# An antibody Fv against a charged helix of a HicB-like antitoxin

The site on this target, a HicB-like antitoxin domain-containing protein, is a largely helical surface where acidic, basic and hydrophobic side chains sit close together. A binder has to pair with one charge without crowding the next, while also covering the nonpolar surface between them. All structures and binding effects here are computational predictions, not experimental measurements.

Target sequence: MKKAFRYNIIFRPEPEGGFTAIIPSLPGCVTHGRNLLEAKRMATDAIEGYIASLEKHKEPIPNDEENFFASVEVKSIHVHG

Starting Fv: VH: QVQLQESGPGLVKPSETLSLTCTVSGFSDPYQIIHWVRQAPGKGLEWLGVIDTDGDDEYNTPFTSRLTISVDTSKNQFSLKLSSVTAADTAVYYCARASWNSFDHWGQGTLVTVSS VL: EIVLTQSPDFQSVTPKEKVTITCRASQSVENKLHWYQQKPDQSPKLLIKHASTLHSGIPSRFSGSGSGTDFTLTINSLEAEDAATYYCQQTLQLPVTFGQGTKLEIK

Predicted structure:
Amino acid sequence: MKKAFRYNIIFRPEPEGGFTAIIPSLPGCVTHGRNLLEAKRMATDAIEGYIASLEKHKEPIPNDEENFFASVEVKSIHVHG
Amino acid sequence: QVQLQESGPGLVKPSETLSLTCTVSGFSDPYQIIHWVRQAPGKGLEWLGVIDTDGDDEYNTPFTSRLTISVDTSKNQFSLKLSSVTAADTAVYYCARASWNSFDHWGQGTLVTVSS
Amino acid sequence: EIVLTQSPDFQSVTPKEKVTITCRASQSVENKLHWYQQKPDQSPKLLIKHASTLHSGIPSRFSGSGSGTDFTLTINSLEAEDAATYYCQQTLQLPVTFGQGTKLEIK
Repeated sequence: MKKAFRYNIIFRPEPEGGFTAIIPSLPGCVTHGRNLLEAKRMATDAIEGYIASLEKHKEPIPNDEENFFASVEVKSIHVHG
Repeated sequence: QVQLQESGPGLVKPSETLSLTCTVSGFSDPYQIIHWVRQAPGKGLEWLGVIDTDGDDEYNTPFTSRLTISVDTSKNQFSLKLSSVTAADTAVYYCARASWNSFDHWGQGTLVTVSS
Repeated sequence: EIVLTQSPDFQSVTPKEKVTITCRASQSVENKLHWYQQKPDQSPKLLIKHASTLHSGIPSRFSGSGSGTDFTLTINSLEAEDAATYYCQQTLQLPVTFGQGTKLEIK
């Protein structure tokens, strides 16, 4: 079976518009796009370049294939504005 | 062995809608970014638009009123519709996959002729 | 929109010679500049990605250089099969844009 390589991305909307894309499993792999599609395009480019560098330097390659996200709701706690 | 194949009618009458399908197979990653590019006979390459597997799209400015790009993930198909065509829309139409921002796989192209 | 201007538009070249094609961008595209080869009646074929990275399966006689606004594709010992049209492409910003093309012929 081919091993799938998958990476989770966090997209953070910016106050001035656009999105910052953060790839938690690849430390320092952070990009930006003017809209979500551009942020996705820049993220895929950055991930592939990051992985190519890891391969070139024979470093371990992270993979999110088996990782998952979950969310829980909590009651309001003290919120600093 | 990623493959992209364009299909659709080769002849379209002026003022009608050009409809094309790009069937994508052989990729291991379910997420894909597909671009559409055309080339008029004897001319250069003209970018039309892009769509990803999530359905997020963007179009080249001259085409925003006439062009629709869509995806059907259940069929691994990406579609292009260009309305109100004229002879100026006669071209070979390509779909291409983006990887590392470059277009590393292209379909064979399909010629669409707009003629009465 | 970022305009890419190639030079020359066409060139007739003797086999074994070195060929240089330039691409100039109207504003910086960083290293998001790629080169394609297109032979008659064929789809474009990726040669060089990110200015200087040779794509898998492409002969080592092809190379790319540059960054920002000025880029060069070099063919170090031209072979007959290299007769084709060559395009540069930027992907830093949408819309994606291509150079007008450089046609190489064999003399």

Numbering is sequential along each chain and follows no antibody scheme. Each trial is compared with the parent sequence, meaning the best design so far.

## The loops around target K40 and R41

Trial 1 is heavy-chain Y31F/H35F/D57P. Y31 rests against target K40, H35 has no steady target contact, and D57 grazes target L37. The predicted interaction between the target and this variant suffers greatly. No reliable pose emerges, and the loss cannot be assigned to any one mutation.

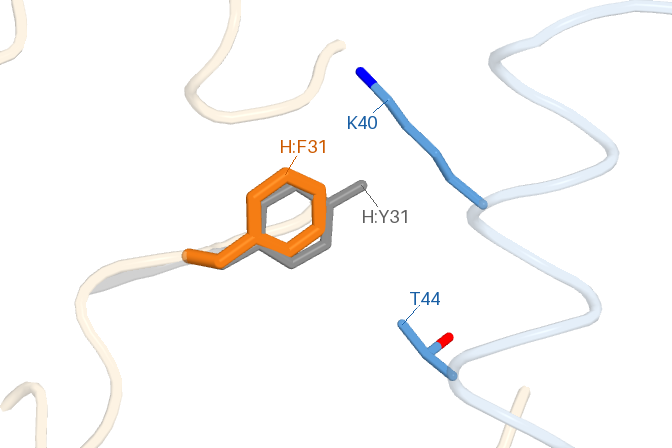
Heavy-chain Y31F is overlaid on the parent pose near target K40 and T44, with the old side chain gray, the new one orange and target residues blue. The close-ups each come from a single predicted structure, whose polar contacts are dashed; a bond that most other predictions lack is treated as absent in the text.

Trial 2 joins heavy-chain S99G to light-chain T91S/L94I. S99 hydrogen-bonds to target E48, while the T91 backbone and L94 side chain meet target R41. The combination appears to have little effect on predicted binding and is not kept. G99 loses the E48 bond, but both light-chain contacts survive. New packing of heavy-chain E58 on target L37 and heavy-chain N101 on R41 may compensate.

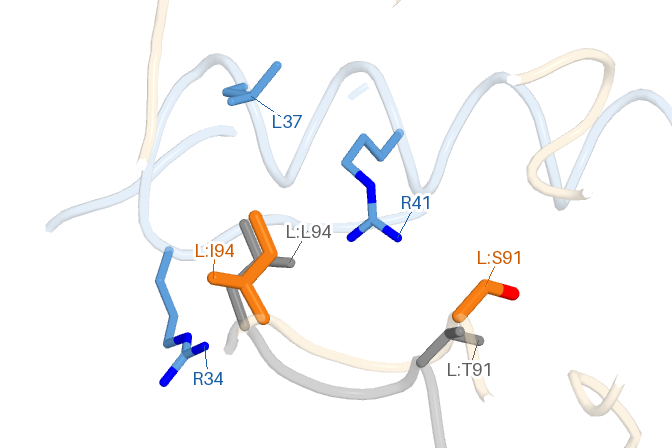
Light-chain L94I and T91S are shown with target R34, L37 and R41.

Trial 3, light-chain L92Y, replaces a CDR-L3 leucine that only brushes target M42. Where L92Y is made, predicted affinity falls sharply. The pose is uncertain, and so faint an original contact does not explain the loss.

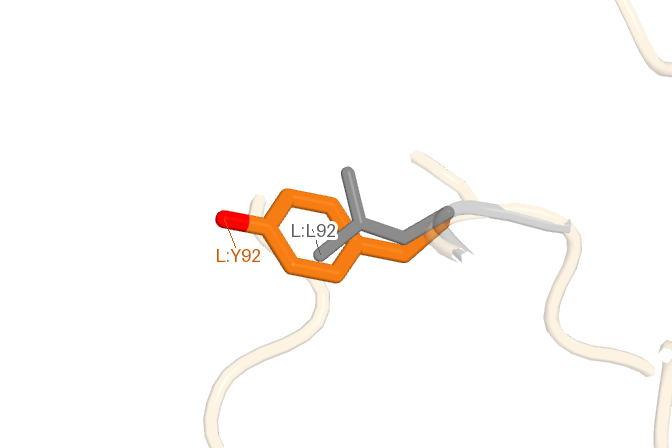
Light-chain L92Y is overlaid on the parent pose, with no target residue close enough to draw.

Trial 4 is heavy-chain D52N/D56G/W100R. Both aspartates form salt bridges with target K40, D52 also touches target L37, and W100 lies across target D45, E48 and G49. The modelled interaction suffers badly, leaving no dependable pose. Removing negative charge around K40 is a plausible cause, though inseparable here from W100R.

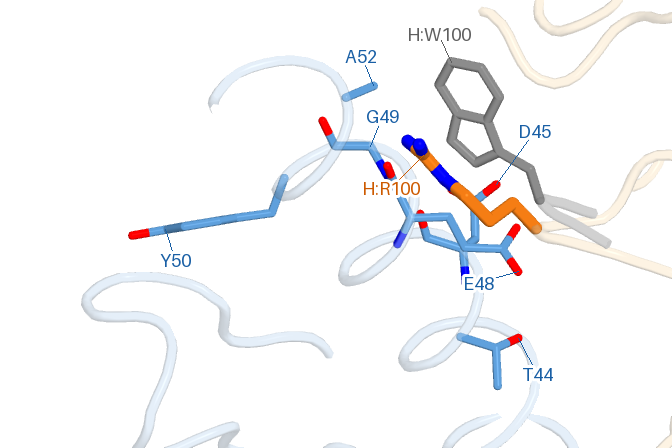
Heavy-chain W100R is overlaid on the parent pose beside target T44, D45, E48, G49, Y50 and A52.

## The flanks of the site, at target E48 and R34

Trial 5, heavy-chain S99R, replaces the CDR-H3 serine bonded to target E48. S99R appears to impair predicted binding. Arginine could in principle pair with the glutamate, but no convincing pose forms, perhaps because the position has little room.

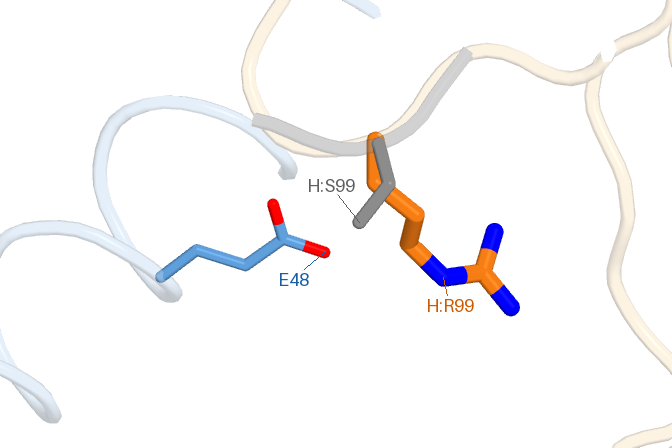
Heavy-chain S99R is overlaid on the parent pose near target E48.

Trial 6, heavy-chain E58Y, changes a CDR-H2 residue in light contact with target R34, N35 and L37. With E58Y, computed affinity drops. The pose is unresolved, but losing a negative charge near R34 may contribute.

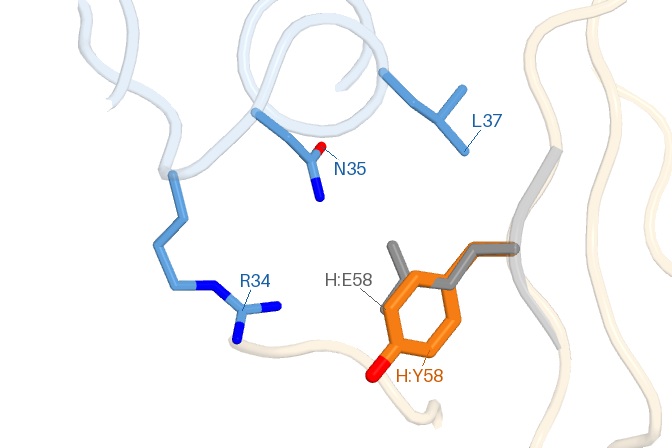
Heavy-chain E58Y is overlaid on the parent pose with target R34, N35 and L37.

## The light chain over target R41 and D45

Trial 7, light-chain L94E, replaces the leucine lying against target R41. The predicted interaction suffers. No trustworthy pose shows a salt bridge, and nearby target E38 may repel the added acid.

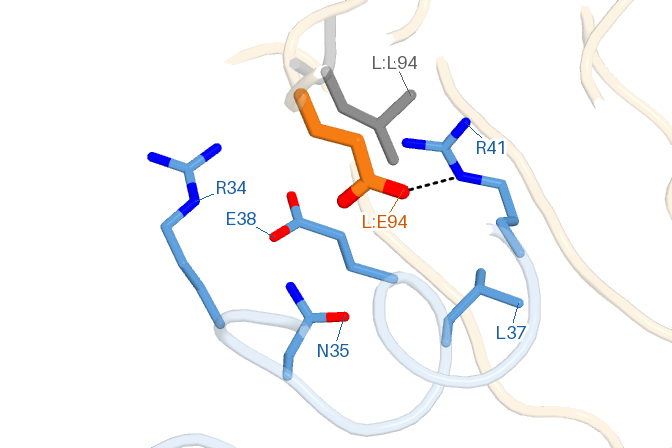
Light-chain L94E is shown with target R34, N35, L37, E38 and R41.

Trial 8 is light-chain K32H/H50E/T91Q. K32 forms a salt bridge with target D45, H50 hydrogen-bonds to it, and the T91 backbone bonds to target R41. The set appears to impair modelled binding severely, with no settled pose. Removing a positive charge and adding a negative one beside D45 is probably unfavorable, although no mutation is tested alone.

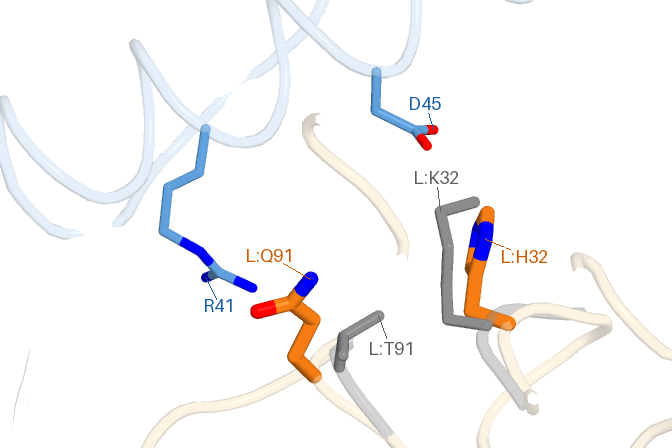
Light-chain T91Q and K32H are overlaid on the parent pose near target R41 and D45.

Trial 9, light-chain L92N, returns to the leucine at the edge of target M42. Here predicted affinity falls steeply, and the pose is again uncertain. Since tyrosine and asparagine both fare poorly, leucine may support the loop's shape, something its target contacts cannot show.

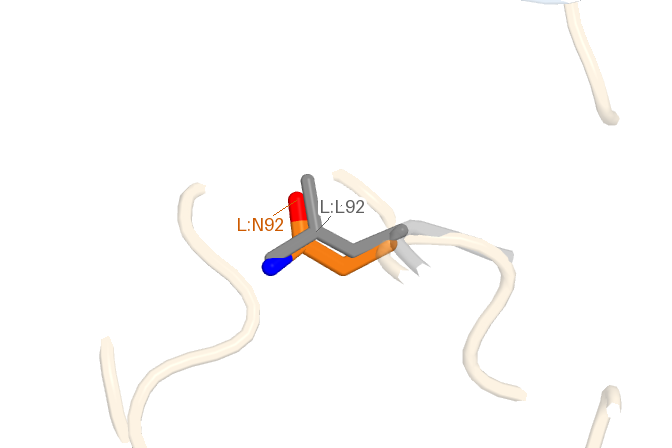
Light-chain L92N is overlaid on the parent pose, with no target residue within drawing range.

## The heavy-chain loops along the helix

Trial 10 is heavy-chain Y31R/I33P/S99T, at residues that contact target K40, R41 and E48, respectively. The computed interaction suffers, and the variant cannot be placed reliably. Arginine may repel K40 and proline may distort CDR-H1, but neither effect is isolated.

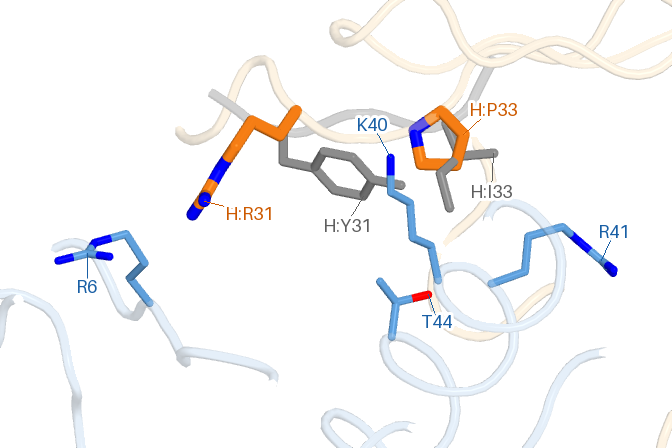
Heavy-chain Y31R and I33P are overlaid on the parent pose with target R6, K40, R41 and T44.

Trial 11 combines heavy-chain I33H/D54Y with light-chain L94S. I33 and L94 press against target R41, and D54 pairs with target K40. These mutations appear to impair predicted binding greatly. No clear pose remains, possibly because nonpolar packing and a salt bridge are disturbed together.

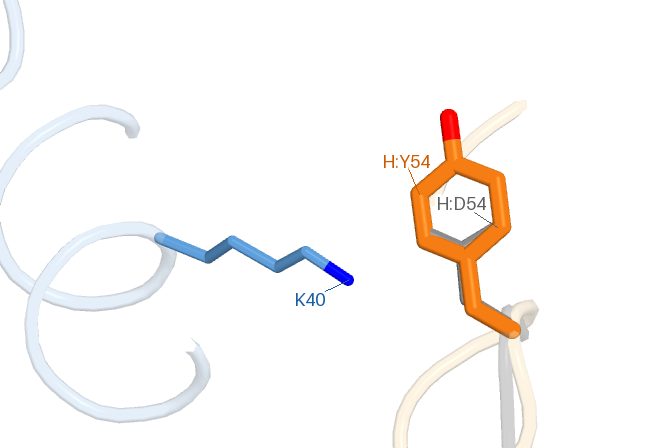
Heavy-chain D54Y is overlaid on the parent pose beside target K40.

Trial 12, heavy-chain D54E, lengthens that same partner of target K40 by one methylene. Where D54E is made, modelled affinity drops sharply, with no reliable pose. The charge is unchanged, which suggests that side-chain reach or loop geometry matters here.

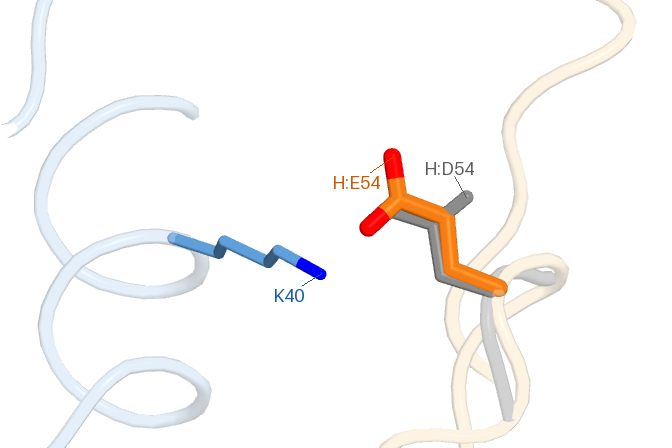
Heavy-chain D54E is overlaid on the parent pose beside target K40.

Trial 13 makes heavy-chain S99T alone, at the serine bonded to target E48. The predicted interaction suffers, and the pose is unresolved. Threonine keeps a hydroxyl but adds a methyl branch. Crowding would fit this result, the loss with arginine and the apparent tolerance of glycine.

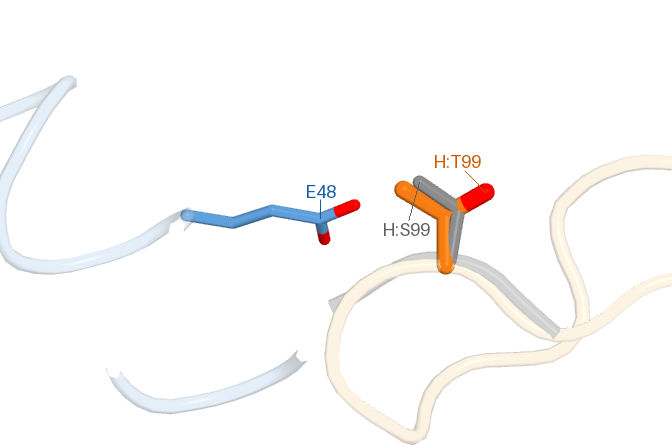
Heavy-chain S99T is overlaid on the parent pose near target E48.

## CDR-H3 and CDR-L3 at the middle of the site

Trial 14, heavy-chain N101L, replaces an asparagine that hydrogen-bonds to target R41. N101L appears to improve predicted binding greatly. Leucine gives up that bond and nestles against target R41, M42 and D45, probably covering the methionine and the carbon portions of its charged neighbors. This variant replaces the starting design as the parent sequence.

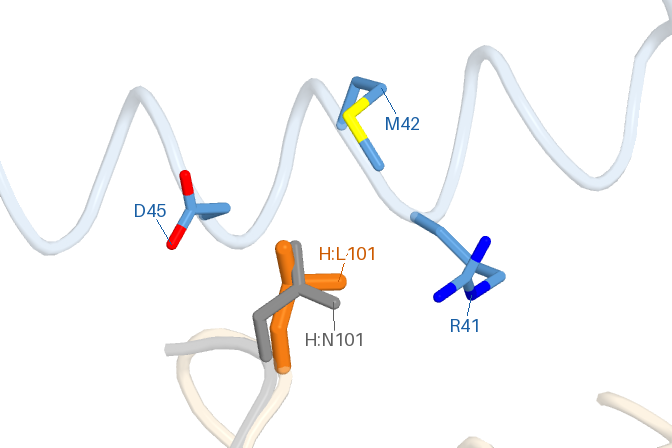
Heavy-chain N101L is shown with target R41, M42 and D45.

Trial 15, light-chain L94D, changes the leucine resting on target R41. With this mutation, computed affinity falls far below that of the parent sequence. D94 forms a salt bridge with R41 but sits close to target E38, and the light-chain T91 backbone loses its bond to R41. These costs seem to outweigh both the bridge and new heavy-chain contacts with target L37 and E48.

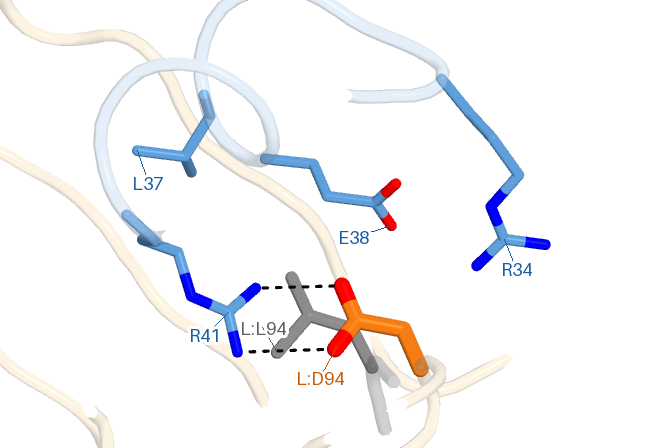
Light-chain L94D is shown with target R34, L37, E38 and R41.

Trial 16, heavy-chain W100K, replaces a tryptophan that covers target D45, E48 and G49 and hydrogen-bonds to both acids. The modelled interaction suffers. Lysine lies against E48 and forms a salt bridge with it, which apparently does not repay the lost contacts and the cost of confining a long, charged side chain.

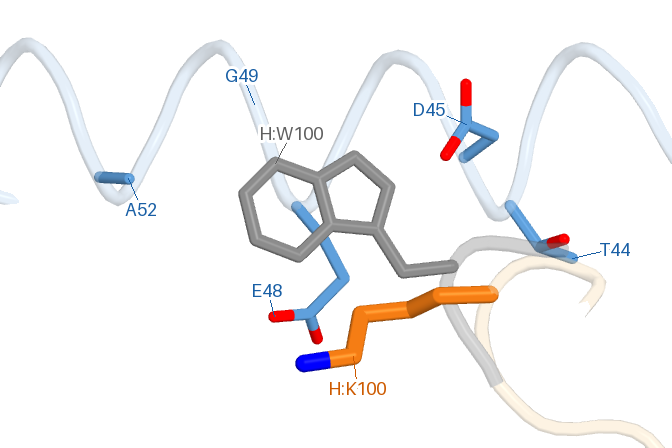
Heavy-chain W100K is shown with target T44, D45, E48, G49 and A52.

Trial 17 is heavy-chain Y31F/W100G/L101N. Y31 touches target K40, W100 spans target D45, E48 and G49, and L101 meets target R41, M42 and D45. The set appears to improve predicted binding and becomes the parent sequence. F31 stays against K40, G100 only skims the helix, and N101 contacts R41 and bonds to its backbone. These contacts do not explain the gain. Glycine may let CDR-H3 relax, but its effect cannot be separated from that of Y31F.

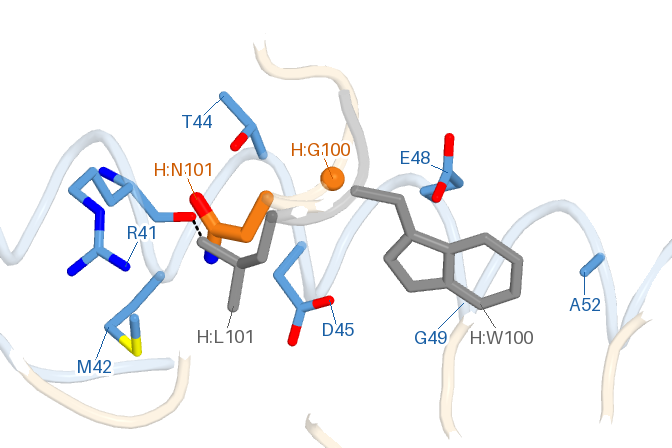
Heavy-chain W100G and L101N are shown with target R41, M42, T44, D45, E48, G49 and A52.

Trial 18 makes heavy-chain N101L in this background, replacing the asparagine on target R41. Predicted affinity climbs, and the mutation is kept. L101 again covers target R41, M42 and D45, and its backbone now bonds to D45. Elsewhere, light-chain L94 gains packing on target E38, heavy-chain E58 comes near that like charge, and light-chain K32 loses packing on D45. A gain in both backgrounds suggests that this spot suits a nonpolar side chain.

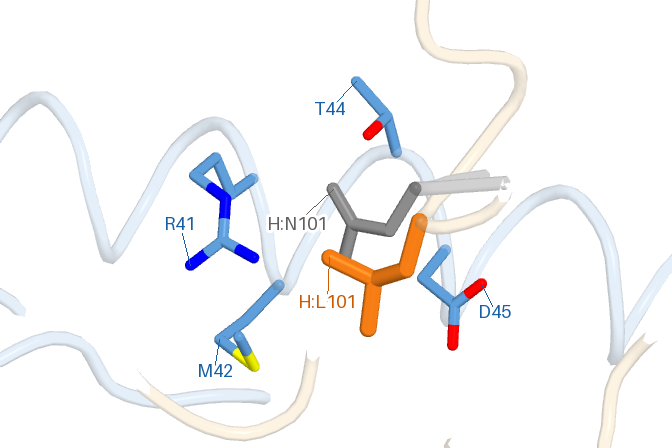
Heavy-chain N101L is shown with target R41, M42, T44 and D45.

## The whole interface

The best design overall carries heavy-chain Y31F/W100G/N101L. It has a confidently modelled interface and is predicted to bind far better than the start.

Final Fv: VH: QVQLQESGPGLVKPSETLSLTCTVSGFSDPFQIIHWVRQAPGKGLEWLGVIDTDGDDEYNTPFTSRLTISVDTSKNQFSLKLSSVTAADTAVYYCARASGLSFDHWGQGTLVTVSS VL: EIVLTQSPDFQSVTPKEKVTITCRASQSVENKLHWYQQKPDQSPKLLIKHASTLHSGIPSRFSGSGSGTDFTLTINSLEAEDAATYYCQQTLQLPVTFGQGTKLEIK

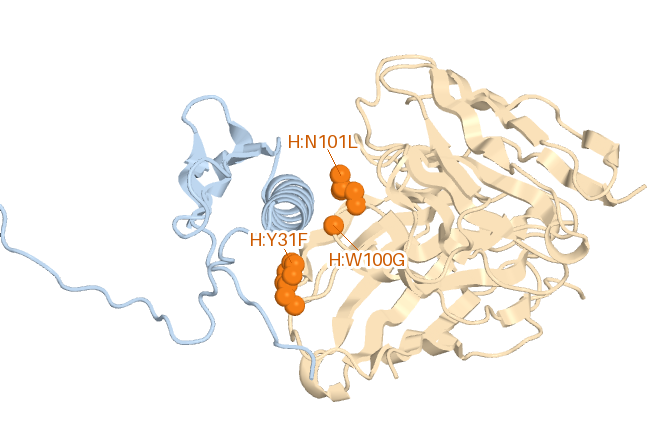
The final complex is shown with the target pale blue, the binder pale orange and the side chains that differ from the start as orange spheres.

The predictions favor a nonpolar center flanked by closely fitted polar contacts. The clearest gain comes from leucine at heavy-chain 101, over target R41, M42 and D45. Heavy-chain I33 and light-chain L94 add nonpolar packing on R41, which also bonds to the light-chain T91 backbone. Target K40 pairs with aspartates at heavy-chain 52, 54 and 56 and rests against an aromatic residue at heavy-chain 31. Target D45 takes light-chain K32 and H50, target R34 takes heavy-chain E58, and target E48 takes the small heavy-chain S99. Glycine at heavy-chain 100 is supported only in company with F31.

The predictions disfavor acids at light-chain 94, tyrosine or asparagine at light-chain 92, larger residues at heavy-chain 54 or 99, and lysine at heavy-chain 100. On this surface, trading packing for a new salt bridge is expected to weaken binding.